The surface this nanobody covers is formed by helices and neighbouring loops, and is rich in lysine, arginine and glutamate. It belongs to a BAR domain-containing protein from a Deltaproteobacteria bacterium, and the sequence shown may be just one domain of that protein. All structures and binding effects here are model predictions, not experimental findings.

Target sequence: MSERMKMLKEVAICADKFPKKTESLGGIATEAFGNKHKAQIKSLENIANTALKVSDVLDYIKRQTGKSEQDKRWKSKQLGERLLNEIREHLKKDRDTVCKRLNITAEENHLEVYLLLIREFVRQVVIHYEYEISKL

Starting nanobody: QVQLVESGGGLVQAGGSLRLSCAASGITDRINDMGWYRQAPGKERELVAGIFIVDNFGYYADSVKGRFTISRDNAKNTVYLQMNSLKPEDTAVYYCAASIFPRSSLQYWGQGTQVTVSS

The two are predicted to dock like this:
Amino acid sequence: MSERMKMLKEVAICADKFPKKTESLGGIATEAFGNKHKAQIKSLENIANTALKVSDVLDYIKRQTGKSEQDKRWKSKQLGERLLNEIREHLKKDRDTVCKRLNITAEENHLEVYLLLIREFVRQVVIHYEYEISKL
Amino acid sequence: QVQLVESGGGLVQAGGSLRLSCAASGITDRINDMGWYRQAPGKERELVAGIFIVDNFGYYADSVKGRFTISRDNAKNTVYLQMNSLKPEDTAVYYCAASIFPRSSLQYWGQGTQVTVSS
């Protein structure tokens, strides 16, 4: 198995533990965005899929949260702040766990693992959001 | 079906404290979050604070951050709102609410409890 396939497999194993949290966040996103503001959560997914730096994802969330009115969209139930915390704290710990298990030490490979975890986390949140919206 | 029962409201002087309780009963295993909204006369109902069941992450309206603290007793299926440094503008009917996963737009509400903060 290639080094990349080992990385993807370990990311997938880690991401298989996300569902309770991503289901909860998908529900929050449904409340926050409804069908009217779908583009905002979809843009987060697109940025996560294409990001070369973690700051690309964090800066989008910060900017959107800063633009939001109190208790709406990204400020609804502190959704934006919660997503920032998940990335900075929990996914960072997950990155360290995956990298330790695979004996990964190069900085660029740490970044790739981190971005893969962020992508998977955001993808699951968006999937749950879309599922909930489909029931409305 | 979820039933929510609030308690702990009352009259208090400005600067004082109150603790609200909300006990959930019925089919509670699908609750995504629990929290409080408040409504003053002539105003729309607004979020005060809440807590996510999956990891006890608390969230707050800006107007209450640093003064109010939300917590949960898993064993009693009860959520608490500790309200400190109360101001007259905190006067409202406080409603407990629970959002149900997977349809977080579906909410259950308590009967409400009056909180009155005098000058």

Residues are numbered sequentially along each chain, not by an antibody scheme. At the outset, the nanobody's CDR1 meets target S24 and K77, CDR2 lies across K20, I28, K77, Q78 and R82, and CDR3 reaches E23, G27, K77 and E132. Each step alters the current lead, the best design so far, and is judged against it.

## Step 1: F57H, S99N, F101Y and R103K

F57H in CDR2, together with S99N, F101Y and R103K in CDR3, is predicted to weaken binding greatly. In the starting design, F57 rests on target R82, S99 hydrogen-bonds to K77, F101 lies against E23 and R103 grazes E132. The variant cannot be placed reliably on the target, so its contacts are unknown and no single change can be blamed. The starting design remains the lead.

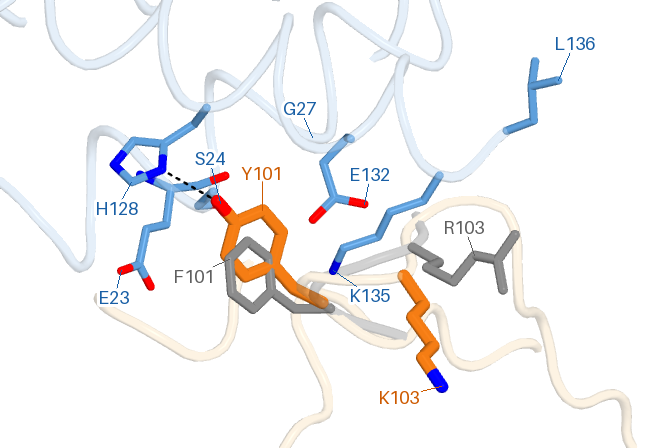
F101Y and R103K near target E23, G27 and E132, with old side chains in gray, new ones in orange and target residues in blue. Throughout, dashed lines are the polar contacts of just the one model drawn; some don't hold up in repeat predictions, and the text doesn't count them.

## Step 2: S104E

With S104E in CDR3, predicted affinity is essentially unchanged. The serine sits against target G27, whereas the glutamate finds no lasting partner. Nanobody F101 meanwhile trades its contact with target E23 for one with G27, which may compensate. The change is not kept.

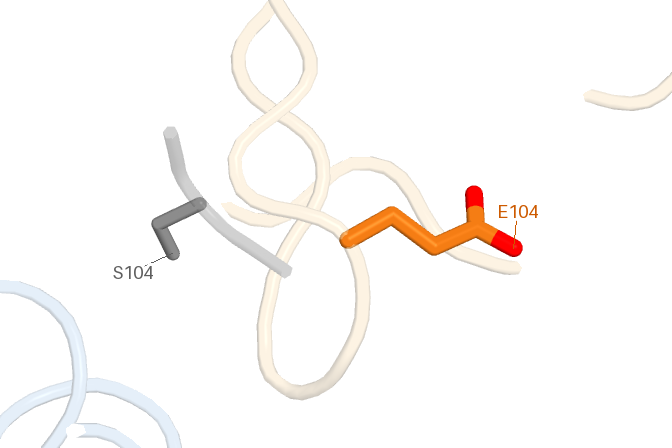
S104E, with the old binder laid onto the new pose and no target residue close enough to be drawn.

## Step 3: N32L, D33F, D55R and Y59W

Computed binding drops sharply when N32L and D33F in CDR1 are combined with D55R and Y59W in CDR2. Beforehand, N32 hydrogen-bonds to target S24, D33 and D55 form salt bridges with K77 and R82, and Y59 lies on K77 and Q78. No dependable pose emerges for the variant, which is discarded. Stripping out polar partners and offering arginine to an arginine are plausible causes, though their effects cannot be separated.

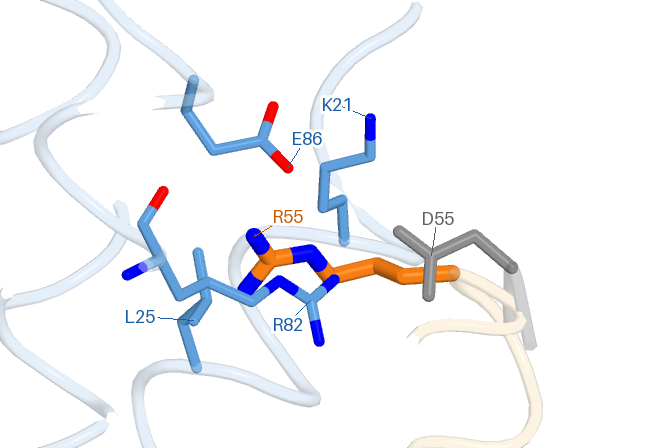
D55R near target K21, R82 and E86, with the variant laid onto the earlier design's pose.

## Step 4: V54Y

V54Y in CDR2 is predicted to bind worse. Valine nestles against target K20, and tyrosine keeps that contact while extending to K21. The contacts alone do not explain the loss, although the larger ring may be awkward to accommodate. Valine stays.

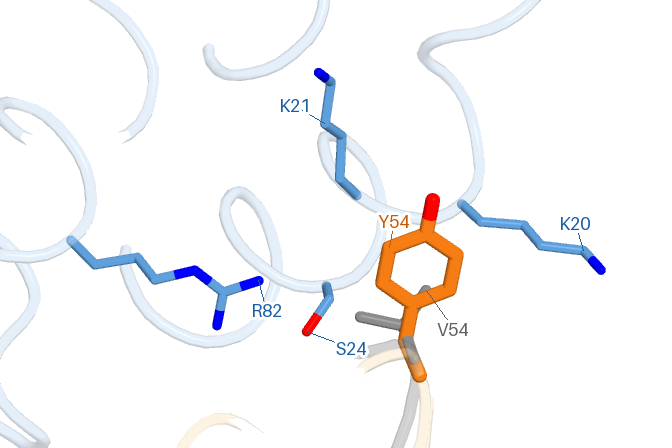
V54Y beside target K20, K21, S24 and R82.

## Step 5: F101W

The CDR3 change F101W leaves the modelled interaction about as strong as before. Tryptophan rests on target E23 as phenylalanine does, and adds a hydrogen bond to its backbone. That bond brings no net gain, perhaps because it merely replaces one with water. The lead is unchanged.

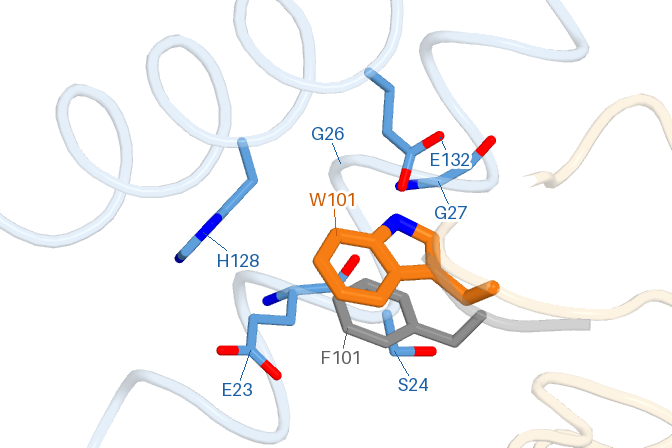
F101W near target E23, S24, G27 and E132.

## Step 6: D33I

Predicted affinity is far lower with D33I in CDR1. Aspartate both lies against target K77 and pairs with its positive charge. Isoleucine can offer only nonpolar contact, and the variant has no trustworthy pose. This suggests that the lysine needs a polar partner here, and D33 is retained.

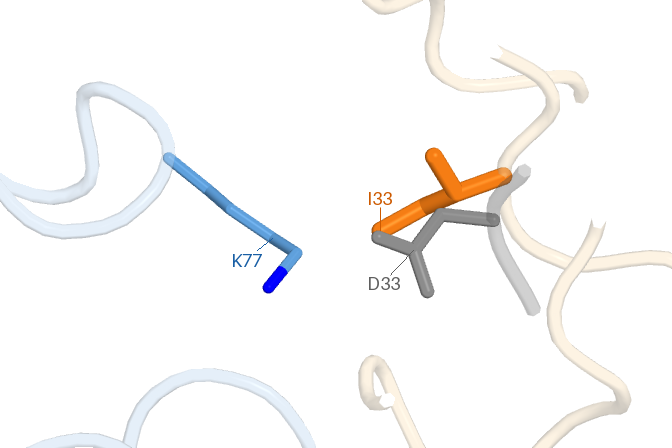
D33I and target K77.

## Step 7: Y59W

Made alone, Y59W in CDR2 is predicted to weaken binding. Either ring lies on target K77 and Q78. Elsewhere, nanobody D55 gains a salt bridge with target K21, and nanobody S104 comes against target E31. These additions leave the decline unexplained, and tyrosine is kept.

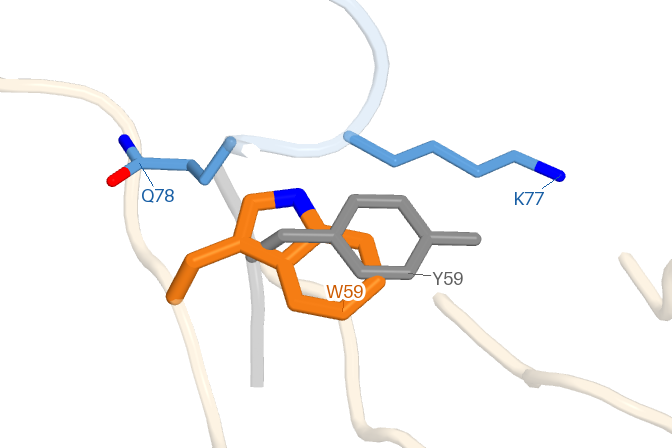
Y59W beside target K77 and Q78.

## Step 8: F101L

Computed binding goes up with F101L in CDR3. Leucine preserves the contact with target E23, so an aromatic ring appears unnecessary. Nanobody R30 gains a salt bridge with E23 and the backbone of S104 hydrogen-bonds to target E132, although D33 now sits near the like charge of target E31. Tryptophan was tolerated, so simple crowding is an unlikely explanation; leucine may instead let the loops settle more favorably. This variant becomes the current lead.

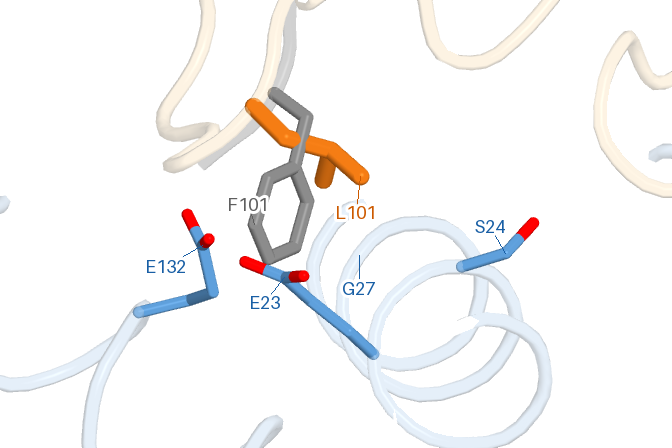
F101L near target E23, S24, G27 and E132.

## Step 9: F52L

The modelled interaction gets stronger with F52L in CDR2. In the current lead, phenylalanine touches target I28, K77 and R82, while leucine settles on I28 alone. An aliphatic side chain is a natural match for isoleucine and may fit more easily between the charged neighbours, though the shorter reach does not itself explain the gain. F52L is carried forward alongside F101L.

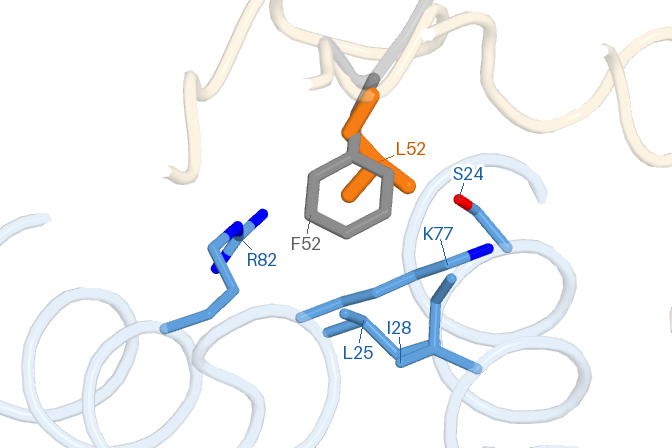
F52L among target L25, I28, K77 and R82.

## Step 10: D55G

D55G in CDR2 is predicted to bind much worse. The salt bridge to target R82 disappears, and glycine only brushes R82, N85 and E86. The whole nanobody shifts: its F57 gains contacts with R82 and N85, and its L101 with K20. However, N32 loses its hydrogen bond to the backbone of target S24, and D33 draws away from E31 and no longer rests on K77. The aspartate seems to hold the pose in register, and it stays.

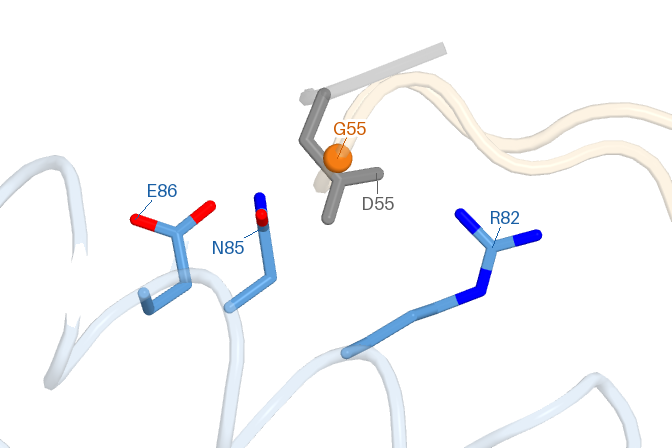
D55G near target R82, N85 and E86, with the old binder laid onto the new pose.

## Step 11: N56G, S99H, R103I and S105L

N56G in CDR2, with S99H, R103I and S105L in CDR3, makes no appreciable difference to predicted affinity. Position 56 stays clear of the target, and position 103 remains marginal near E132. Histidine 99 hydrogen-bonds to target E31 and K77, which serine now only skims, and leucine 105 turns a faint touch on E31 into contact with E31 and L136. Unseen costs may offset these additions. None of the changes is kept.

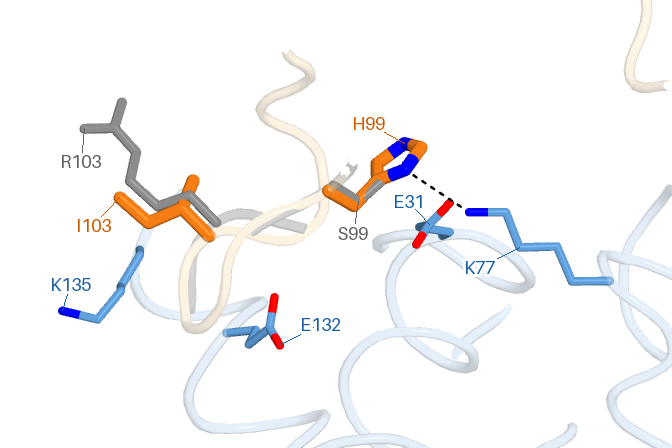
S99H and R103I near target E31, K77, E132 and K135.

## Step 12: Q107D

Computed binding holds about level with Q107D in CDR3. Glutamine only grazes target K77, and the shorter aspartate forms no stable contact despite its complementary charge. Nanobody R103 settles against target G27, T30 and E132 without evident benefit. The current lead stands.

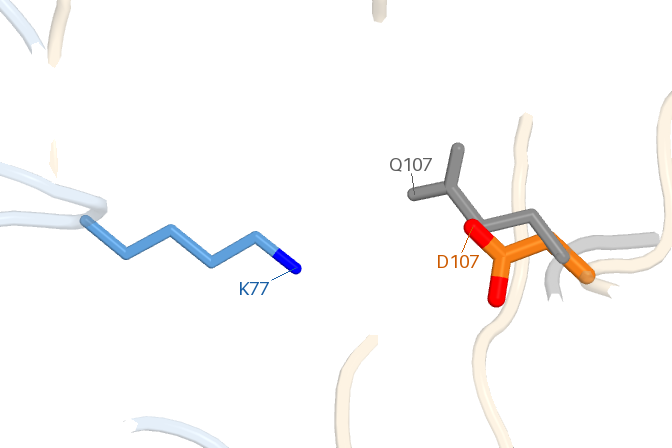
Q107D and target K77.

## Step 13: N56D, S99T, I100L and L106G

Together, N56D in CDR2 and S99T, I100L and L106G in CDR3 are predicted to strengthen binding. Positions 56, 100 and 106 make no persistent target contact before or after, and threonine 99 skims target E31 and K77 just as serine does. Direct contacts therefore do not account for the gain. Loop shape or added negative charge near a basic surface may contribute, but no change can be singled out. All four enter the current lead.

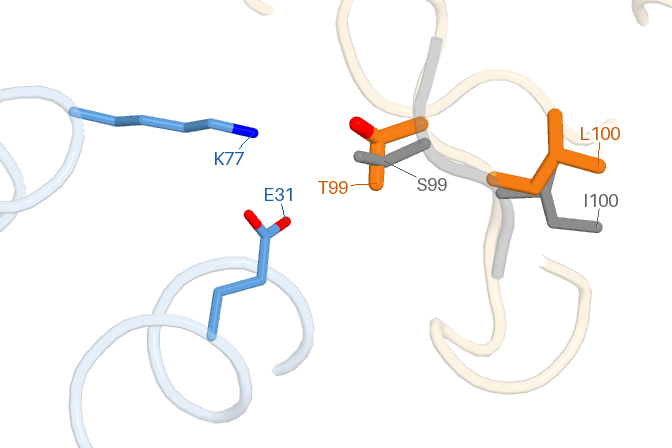
S99T and I100L near target E31 and K77.

## Step 14: F57K

Predicted affinity is lower with F57K in CDR2. Phenylalanine lies against target R82, whereas the lysine residue holds it only through a backbone hydrogen bond. The backbone of nanobody framework residue Y60 also loses its hydrogen bond to target Q78. A flat ring probably suits the arginine better than another positive charge does, and F57 remains.

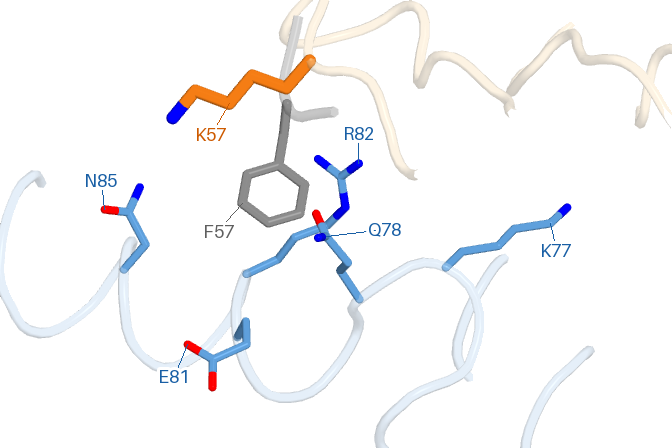
F57K near target Q78, E81, R82 and N85.

## Step 15: D33S

With D33S in CDR1, the modelled interaction gets weaker. Serine hydrogen-bonds to target K77 and removes the like-charge pairing with E31, but gives up the salt bridge and close side-chain contact with K77. Taken with D33I, this suggests that a neutral polar group only partly substitutes for the negative charge. Aspartate is kept.

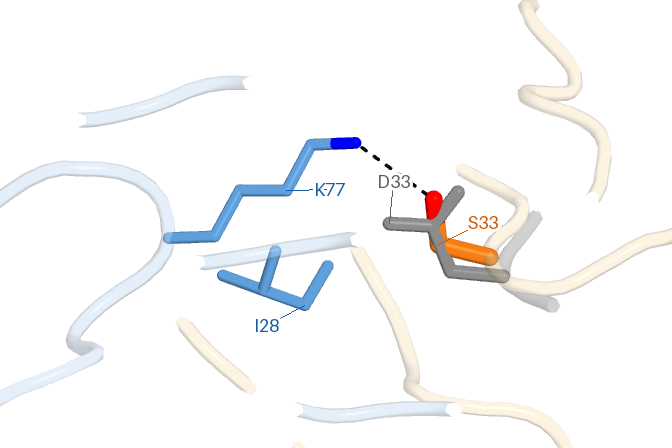
D33S near target I28 and K77.

## Step 16: N32S, F57I, Y59F and P102M

Computed binding falls steeply with N32S in CDR1, F57I and Y59F in CDR2, and P102M in CDR3. Serine 32 scarcely reaches target S24, where asparagine hydrogen-bonds to both side chain and backbone. Isoleucine 57 keeps contact with R82 and adds a backbone hydrogen bond, and phenylalanine 59 still covers K77 and Q78. Methionine 102 lies on target Y131 and E132, whereas proline rests on K135. Nanobody Y60 again loses its bond to Q78. The lost hydrogen bonds are plausible causes, but no change is isolated, and the set is dropped.

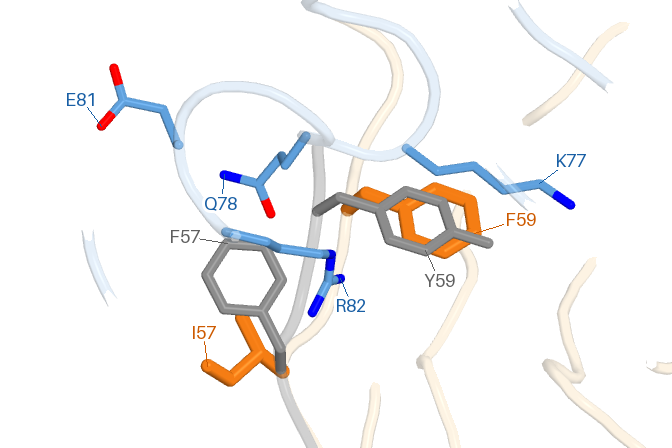
Y59F and F57I near target K77, Q78, E81 and R82.

## What the target asks of a binder

The best design is the lead from step 13, carrying F52L, N56D, S99T, I100L, F101L and L106G. Its interface is modelled with confidence, and it is predicted to bind far better than the starting nanobody.

Final nanobody: QVQLVESGGGLVQAGGSLRLSCAASGITDRINDMGWYRQAPGKERELVAGILIVDDFGYYADSVKGRFTISRDNAKNTVYLQMNSLKPEDTAVYYCAATLLPRSSGQYWGQGTQVTVSS

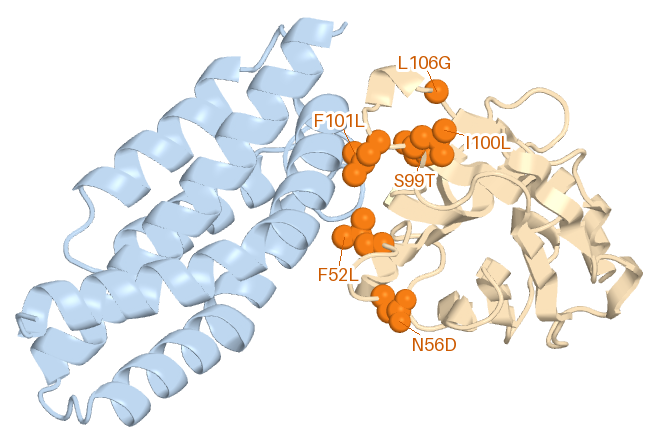
The final complex, with the target in pale blue, the binder in pale orange and side chains that differ from the start as orange spheres.

The predictions favor aspartates at nanobody positions 33 and 55, paired with target K77 and R82. Around these anchors they favor leucine at 52 against target I28 and R82, leucine at 101 against E23, and a compact valine at 54 against K20, K21 and S24. Phenylalanine suits position 57 on R82, and tyrosine suits 59 on K77 and Q78.

Nanobody N32 on target S24 and the Y60 backbone bond to Q78 also look worth preserving, though neither is tested in isolation. The same caution applies at the rim, where nanobody D62 meets target Q70, P102 meets K135, and R103 forms a salt bridge with E31 and a backbone hydrogen bond to E132.

The predictions argue against removing either anchoring charge, placing lysine at 57, or enlarging 54 to tyrosine or 59 to tryptophan. On this surface they reward matched charges and modestly sized nonpolar side chains more reliably than added contacts.